The target is a hemerythrin-like domain-containing protein from the Sinorhizobium/Ensifer group.

Target sequence: MQQQFSEHHELGQAYRELLSLCDRLETLADSIPRRIDLTSCRVIMTELPEKLRRVHALEEKILFPAVEDRRATDDRDALIARLRAEHDQDERAAAELVHVLKAVLDNRASLSWDAIGYMLRGFFETVRRHVATERLLLWRHA

Starting binder: NEALEKAREAAEKMEEMVDNGDFDVDKLFEYAFIISENLHSSEARFIVLKIVLTIYMSMDDLDDPDVQEEFREEMKALLSLILEDIDEKENA

Predicted complex (target, then binder):
């Protein structure tokens, strides 16, 4: 019970940290091509994959079992499969984003600045929506 | 039942804080902890999780009146569910 409440705090804090990285991504997207904050790029490259995986691990530990307990078997299996697929997709997108940022820092980027901007915005908007959607699934009642 | 009375009191105090615009996050978490320690059903645990996440998602922006109104609405809905759960248990 104290451990369970502590896990609620862990998930909440993990969400705040991931959304803070989304704010960094938005600031970066607003600043290119005129300005590239190298420190911000390095923070994103270092922290984004780790913080995203932490959120996904905590959701799988805490959220998915709670959803399973409250839904019919067929519906719950489809929902869990969708949520797990979203986790995989977001992790692959994070890896690609890190790869592109590394290429930018090395002056070897092959994508146009418009394409890079689209990638950055698509990513943080997707993550923000996924966090909001998973919160909404917690609102569903028996 | 002593546990149900403690949980009810904590939920009512949180509701009063939210209604009055008293957004002391540490106090809100303390009351959420009291609820979690006194209601043990899977339904109550799930609602407490939602309460904690709602606080975390709003806490950095509680100076914004639009965020305050959304937070108040969400918290009141969740606290109402807690109070309904307590009522059902008192009548069981």
């Amino acid at each position: 019970m104290q451990q369970q409440f502590s896990e609620h705090h862990e998930l909440g804090q993990a969400y705040r940290e991931l959304l803070s990285l989304c704010d960094r991504l938005e600031t970066l997207a607003d600043s290119i091509p005129r300005r590239i904050d190298l420190t911000s790029c390095r923070v994103i490259m270092t922290e984004l994959p780790e913080k995203l995986r932490r959120v996904h691990a905590l959701e799988e530990k805490i959220l998915f079992p709670a959803v399973e307990d409250r839904r019919a078997t067929d519906d719950r299996d489809a929902l869990i499969a969708r949520l797990r697929a979203e986790h995989d997709q977001d992790e692959r997108a994070a890896a690609e984003l890190v790869h592109v940022l590394k290429a930018v820092l090395d002056n070897r980027a092959s994508l146009s600045w418009d394409a890079i901007g689209y990638m950055l915005r698509g990513f943080f908007e997707t993550v923000r929506r996924h966090v909001a959607t998973e919160r909404l699934l917690l609102w569903r009642h028996a | 039942n002593e546990a149900l009375e403690k949980a009810r009191e904590a939920a009512e105090k949180m509701e009063e804080m939210v209604d009055n615009g008293d957004f002391d996050v540490d106090k809100l978490f303390e009351y959420a902890f009291i609820i979690s320690e006194n209601l043990h059903s899977s339904e109550a645990r799930f609602i407490v999780l939602k309460i904690v996440l709602t606080i975390y998602m709003s806490m950095d922006d509680l100076d914004d009146p639009d965020v305050q109104e959304e937070f108040r609405e969400e918290m009141k809905a969740l606290l109402s569910l807690i109070l309904e759960d307590i009522d059902e248990k008192e009548n069981a």

Every structure and binding outcome here is a computational prediction, and none comes from an assay.

Q: How should a design with R to A at position 45 and F to Y at position 46 rank against the starting binder in predicted binding?

A: Far below it. In the starting binder's third helix, R45 hydrogen bonds to target Q4, and F46 rests against target A66, R70 and L138. Alanine cannot make that side-chain bond, but the variant has no reliable pose and neither substitution can be singled out.

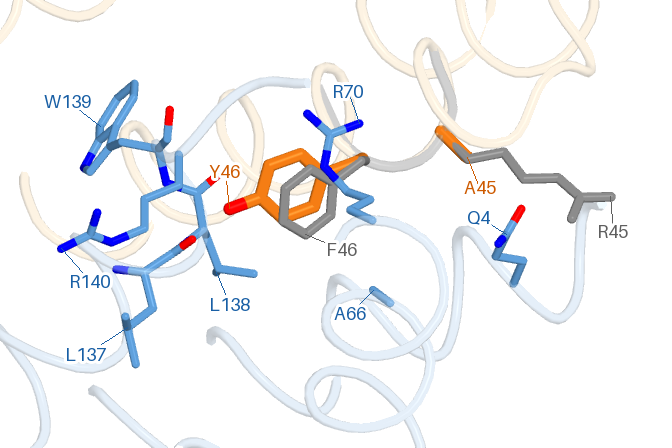
R to A at 45 and F to Y at 46, overlaid on the earlier pose near target Q4, A66 and L138, with old side chains gray, new ones orange and target residues blue. Only one of the repeated predictions is pictured each time, with dashes for its possible hydrogen bonds; a bond that most other predictions lack is treated as absent in the text.

Q: Is predicted binding better, worse or the same with L to I at position 49 and L to R at position 53?

A: Much worse, with no dependable pose. On the third helix, binder L49 touches target H8 and L138, while binder L53 meets target L11 and Y15. A charge in that greasy patch is a plausible problem, though isoleucine's different shape could also matter.

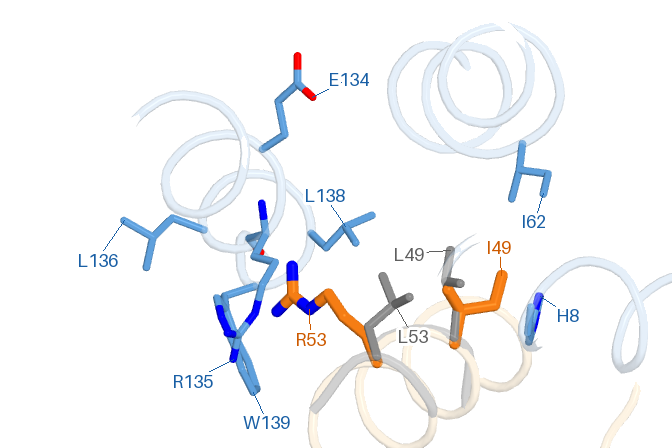
L to I at 49 and L to R at 53, overlaid on the earlier pose near target H8, R135 and L138.

Q: Do A to R at position 32 and E to P at position 74 do anything to predicted binding?

A: Yes, they weaken it greatly, leaving the pose uncertain. Binder A32, in the second helix, lies against target F5, where arginine may be too large. Binder E74, in the fourth, forms a salt bridge with target R135 and touches W139. Proline removes that charge and tends to disrupt helices.

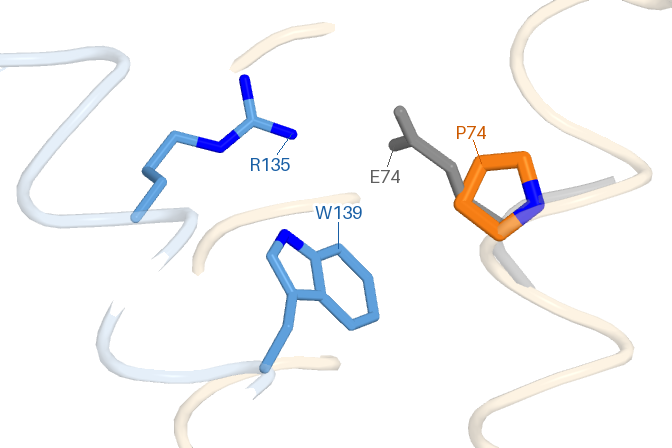
E to P at 74, overlaid on the earlier pose near target R135 and W139.

Q: Where should F to E at position 33 rank against the starting binder?

A: Above it in predicted binding, making this the best design so far. This second-helix residue keeps its contact with target F5 and loses Q2. Elsewhere, binder E43 gains a salt bridge with target R70, and binder T54 a hydrogen bond with target R135. Those gains may help, but the local contacts don't explain the result.

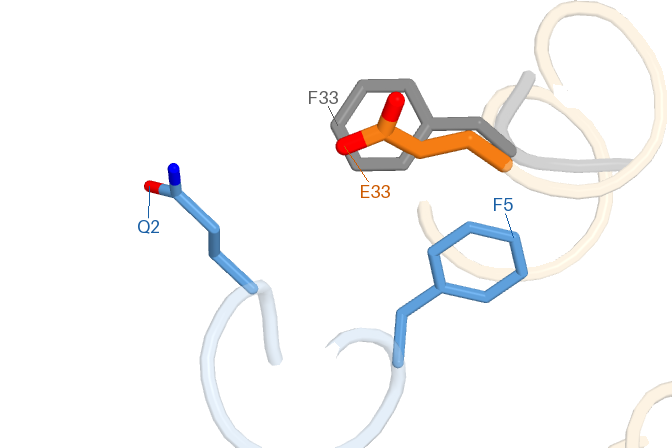
F to E at 33, beside target Q2 and F5.

Q: With E to K at position 43 and R to K at position 45, is predicted binding better, worse or the same?

A: About the same, so neither is kept. Binder K43, on the third helix, still touches target R70 but cannot form the salt bridge. Binder K45 meets target Q4 much as arginine does. Tolerating this charge reversal suggests that the bridge is dispensable.

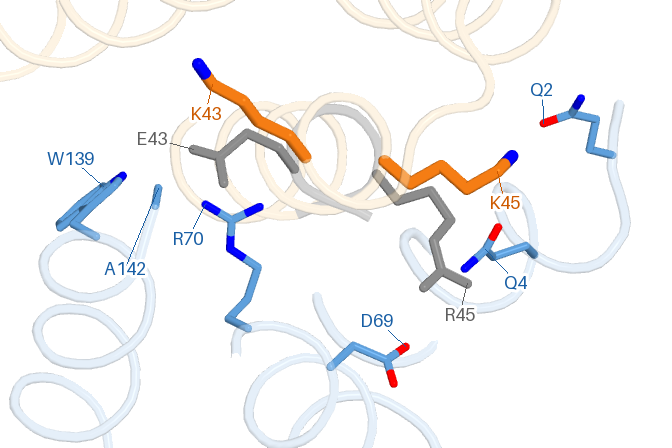
E to K at 43 and R to K at 45, near target Q4 and R70.

Q: Do E to D at position 43 and M to F at position 57 affect predicted binding?

A: Yes, they strengthen it, and both carry forward. Binder D43 preserves the salt bridge to target R70. Binder F57, on the third helix, keeps methionine's contacts with target Y15, L19 and R135 and also reaches V131 and W139. A broad ring may fill this largely hydrophobic patch better, although this design doesn't separate the substitutions.

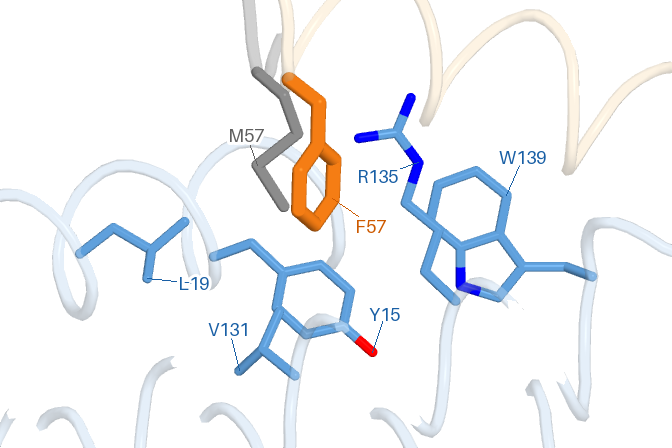
M to F at 57, among target Y15, L19, V131, R135 and W139.

Q: How should F to W at position 46 with F to R at position 57 rank against the best design so far?

A: Far below it in predicted binding. The pose moves, and binder W46 touches target L63 and A66 while giving up R70 and L138. Binder R57 finds no stable partner, and binder E74 loses its bridge to target R135. Extra bulk at 46 or a positive charge near target R135 could be responsible.

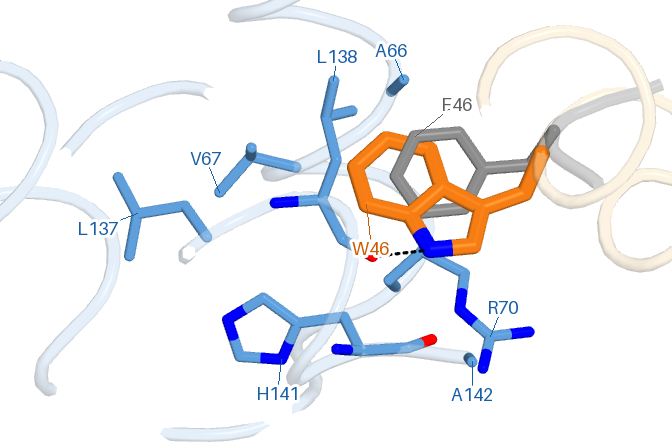
F to W at 46, near target A66, R70 and L138.

Q: Is a design with L to V at position 53 and Y to A at position 56 predicted to bind better, worse or the same?

A: Far worse, and it cannot be placed reliably. Binder L53 covers target L11, Y15 and W139. A turn along the helix, binder Y56 hydrogen bonds to target H9 and lies across G12, Q13 and R16. Shrinking both probably leaves the middle of the interface underfilled.

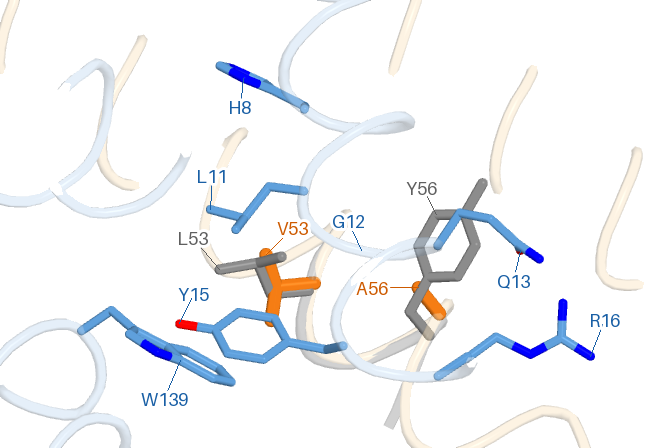
L to V at 53 and Y to A at 56, overlaid on the earlier pose near target L11, G12, Y15 and R16.

Q: Do R to K at position 45 and Y to H at position 56 change predicted binding?

A: Not really, and the best design so far stands. Binder K45 loses arginine's hydrogen bond to target Q4 and only grazes Q4 and H8. Binder H56 still hydrogen bonds to target H9 and covers G12 and R16, so a smaller polar ring seems able to do tyrosine's main job.

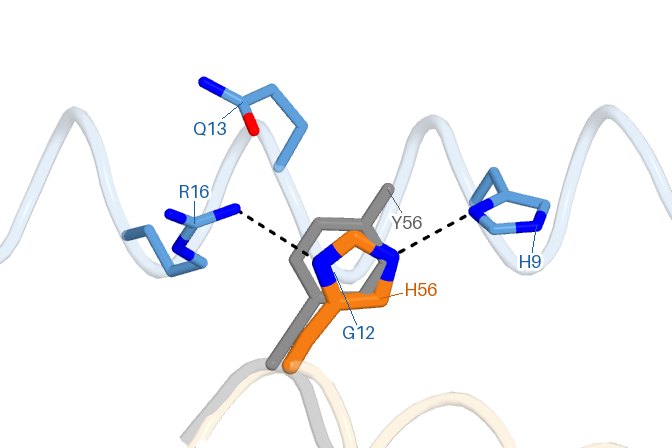
Y to H at 56, beside target H9, G12, Q13 and R16.

Q: Where should R to K at position 45, K to M at position 50 and L to A at position 78 together rank in predicted binding?

A: Above the best design so far, and all three are kept. Binder K45 touches target Q4 without the hydrogen bond. Binder M50, on the third helix, adds target A142 to lysine's contact with W139. Binder A78, on the fourth, brushes target W139, where leucine has no stable contact. Binder F46 also gains target H141 and A142, and binder A77 gains target W139. Closer nonpolar packing around the target's C-terminus may explain the shared gain.

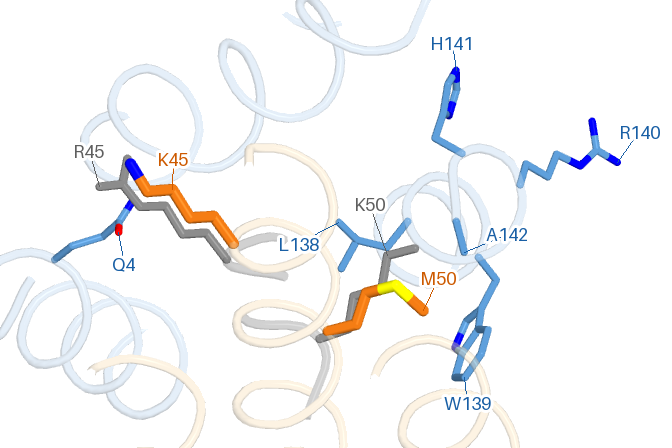
K to M at 50 and R to K at 45, near target Q4, W139 and A142.

Q: Does L to R at position 49 make predicted binding better, worse or the same?

A: Much worse, with no trustworthy pose. Binder L49 sits against target H8 and I62 in the best design so far. Arginine is longer and charged, and probably cannot be accommodated in this mostly nonpolar space.

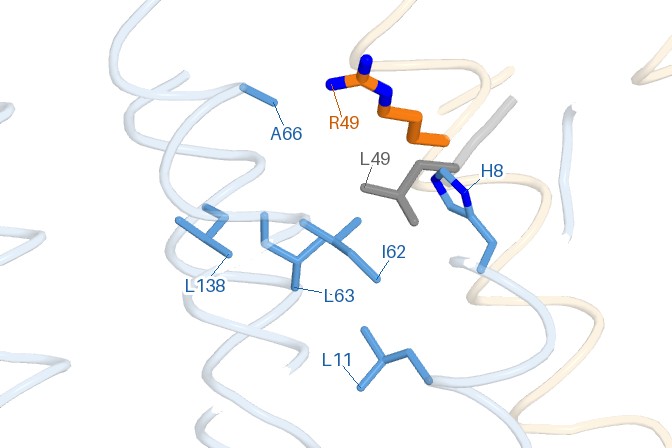
L to R at 49, near target H8, L11, I62 and L138.

Q: Does K to Y at position 45 do anything to predicted binding?

A: Yes, it weakens it. Binder Y45 keeps lysine's contact with target Q4 and adds packing and a backbone hydrogen bond with H8. However, binder L49 loses target I62, and binder Y56 loses target R16. The rigid ring may win local contacts at the expense of fit along the helix.

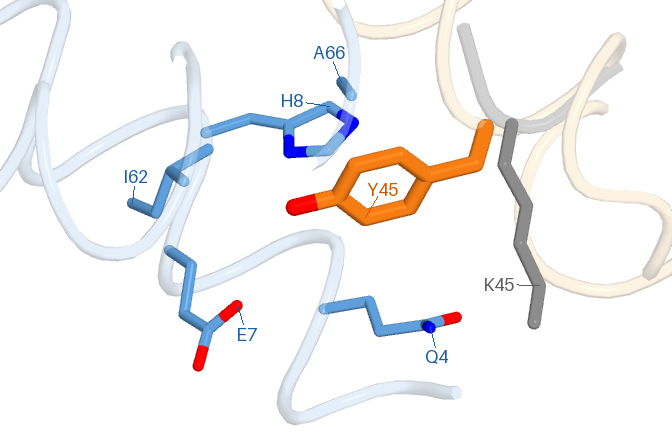
K to Y at 45, beside target Q4 and H8.

Q: How should N to S at position 1, S to P at position 42 and Q to R at position 68 together rank in predicted binding?

A: Far below the best design so far, with the pose unresolved. Binder N1, at the chain's start, and Q68, in the fourth helix, have no lasting target contacts, and binder S42 only skims target R70. Proline might distort the start of the third helix, but the contacts don't settle the cause.

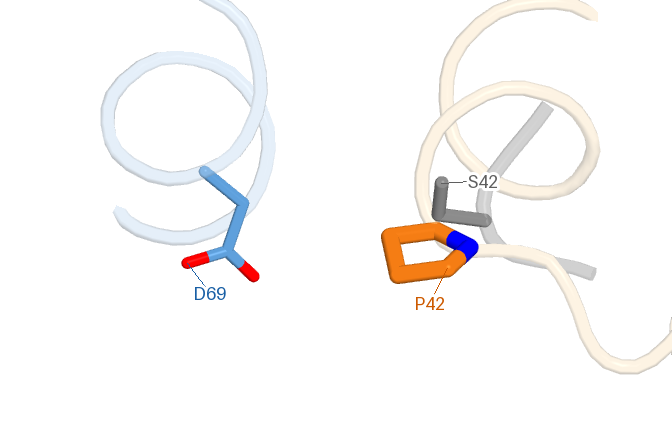
S to P at 42, near target D69.

Q: With D to E at position 66 and K to L at position 89, is predicted binding better, worse or the same?

A: Better, and this becomes the best design so far. Neither fourth-helix position holds a contact with the target before or after. Elsewhere, binder M50 gains target L138 and binder L81 gains target A142, while binder L49 loses target I62. Glutamate favors helices more than aspartate does, so an indirect effect is possible, but the contacts offer no direct explanation.

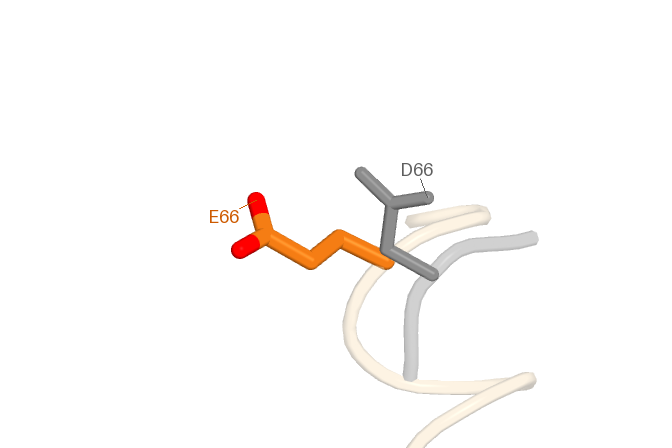
D to E at 66, with no target residue close enough to draw.

Q: Do F to Y at position 46 and L to F at position 79 alter predicted binding?

A: Not really, so they are set aside. Binder Y46 keeps phenylalanine's contacts and adds a hydrogen bond to the backbone of target L138. Binder position 79, in the fourth helix, stays off the interface, while binder A77 and L81 lose their target contacts. Tyrosine's tolerance here casts suspicion on alanine at 45 in the first design, though the surrounding sequence differs.

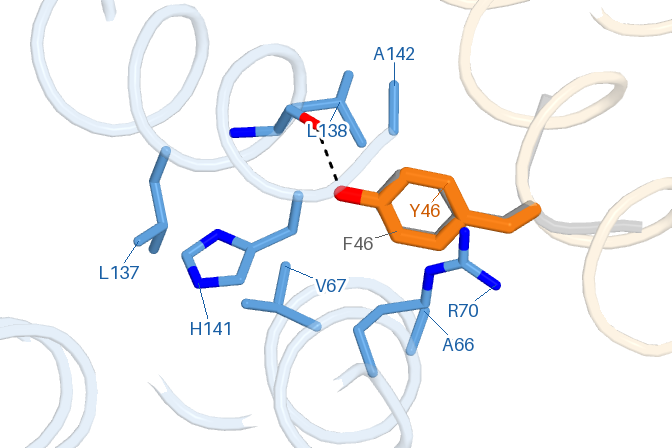
F to Y at 46, among target A66, R70, L138 and H141.

Q: Where should L to N at position 49 rank against the best design so far?

A: Far below it in predicted binding. Binder N49 keeps the contact with target H8 and even hydrogen bonds to it, but binder F46 loses target H141, and binder M50 loses target L138 and A142. Together with the arginine result, this suggests that the site needs a nonpolar side chain more than a hydrogen bond.

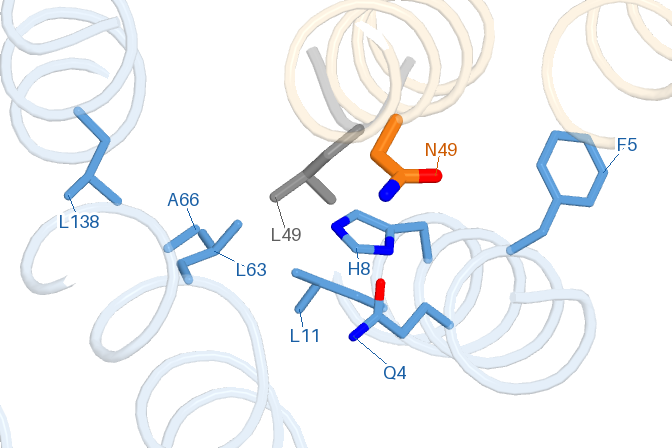
L to N at 49, near target H8, L11 and L138.

Q: Is predicted binding better, worse or the same with M to R at position 50 and V to F at position 52?

A: Worse. Binder R50 keeps methionine's contacts and hydrogen bonds to the backbone of target L138. On the same helix, binder F52 keeps valine's contact with target H8 but trades F5 for H9. Binder A32 and V48 also lose target F5, so the larger ring may disturb that cluster, although arginine could contribute to the decline.

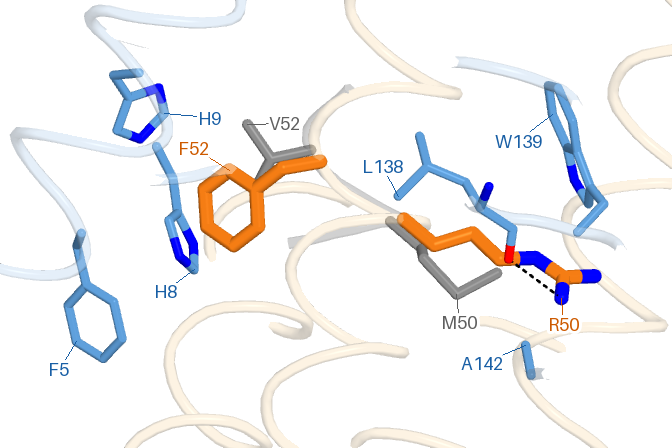
M to R at 50 and V to F at 52, near target F5, H8, L138 and W139.

Q: Does E to L at position 37 have any effect on predicted binding?

A: Not really, and it is not kept. Binder E37, in the second helix, only grazes target Q2, and leucine packs against it more fully. A polar loop residue at the target's edge probably offers leucine little to gain.

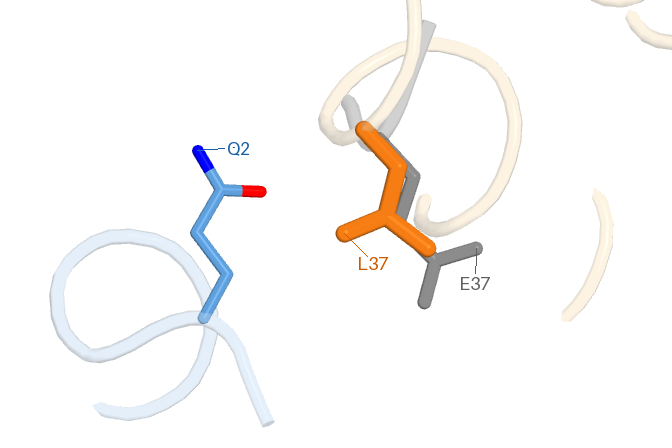
E to L at 37, beside target Q2.

Q: How should F to M at position 57 rank against the best design so far?

A: Below it in predicted binding. Binder M57 touches the same target residues, Y15, L19, V131 and R135, but binder F46 loses target H141, and binder M50 loses target L138 and A142. This lone reversal supports phenylalanine's role in the earlier gain, perhaps because its rigid ring seats the helix better.

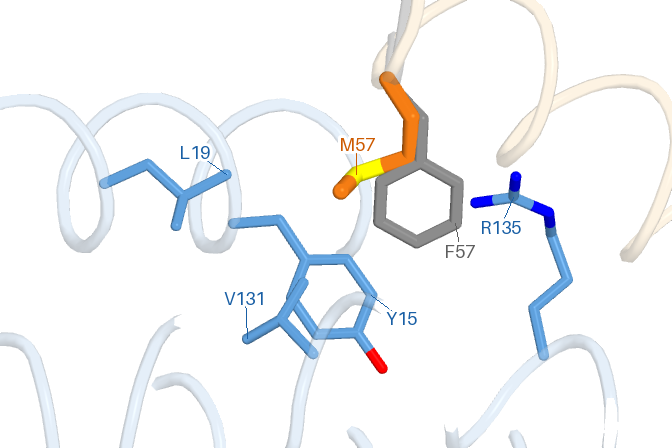
F to M at 57, among target Y15, L19, V131 and R135.

The best design overall, predicted to bind far better than the start and with a confidently modelled interface, carries F to E at 33, E to D at 43, R to K at 45, K to M at 50, M to F at 57, D to E at 66, L to A at 78 and K to L at 89.

Final binder: NEALEKAREAAEKMEEMVDNGDFDVDKLFEYAEIISENLHSSDAKFIVLMIVLTIYFSMDDLDDPEVQEEFREEMKAALSLILEDIDELENA

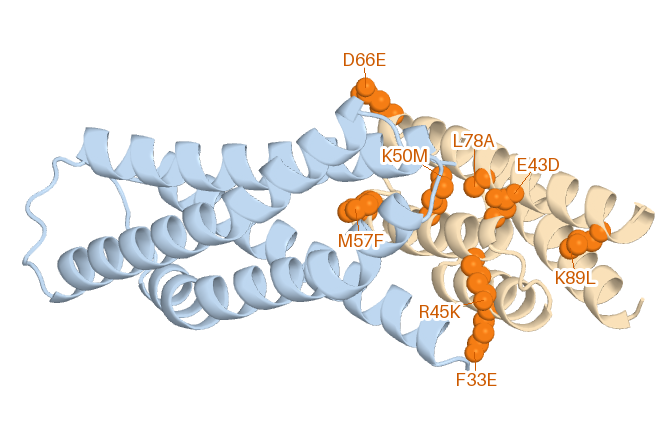
The final complex, with the target pale blue, the binder pale orange and the substituted side chains as orange spheres.

The predictions favor a binder whose third helix presents a largely hydrophobic face. The clearest preferences are leucine at 49, against target H8, and phenylalanine at 57, against target Y15, L19, V131 and R135. Evidence from combined substitutions supports phenylalanine or tyrosine at 46, methionine at 50 near target W139, leucine at 53, and a hydrogen-bonding ring at 56 facing target H9.

Around that core, the favored design keeps compact side chains at 32 and 52 beside target F5, glutamate at 33 and lysine at 45. Binder D60 and E74 pair with target R16 and R135, while the charge at 43 appears less important. The predictions disfavor arginine or asparagine at 49 and tyrosine at 45 and, less certainly, arginine at 53 or 57 and proline within the helices. An added hydrogen bond does not appear to be worth a loss of packing.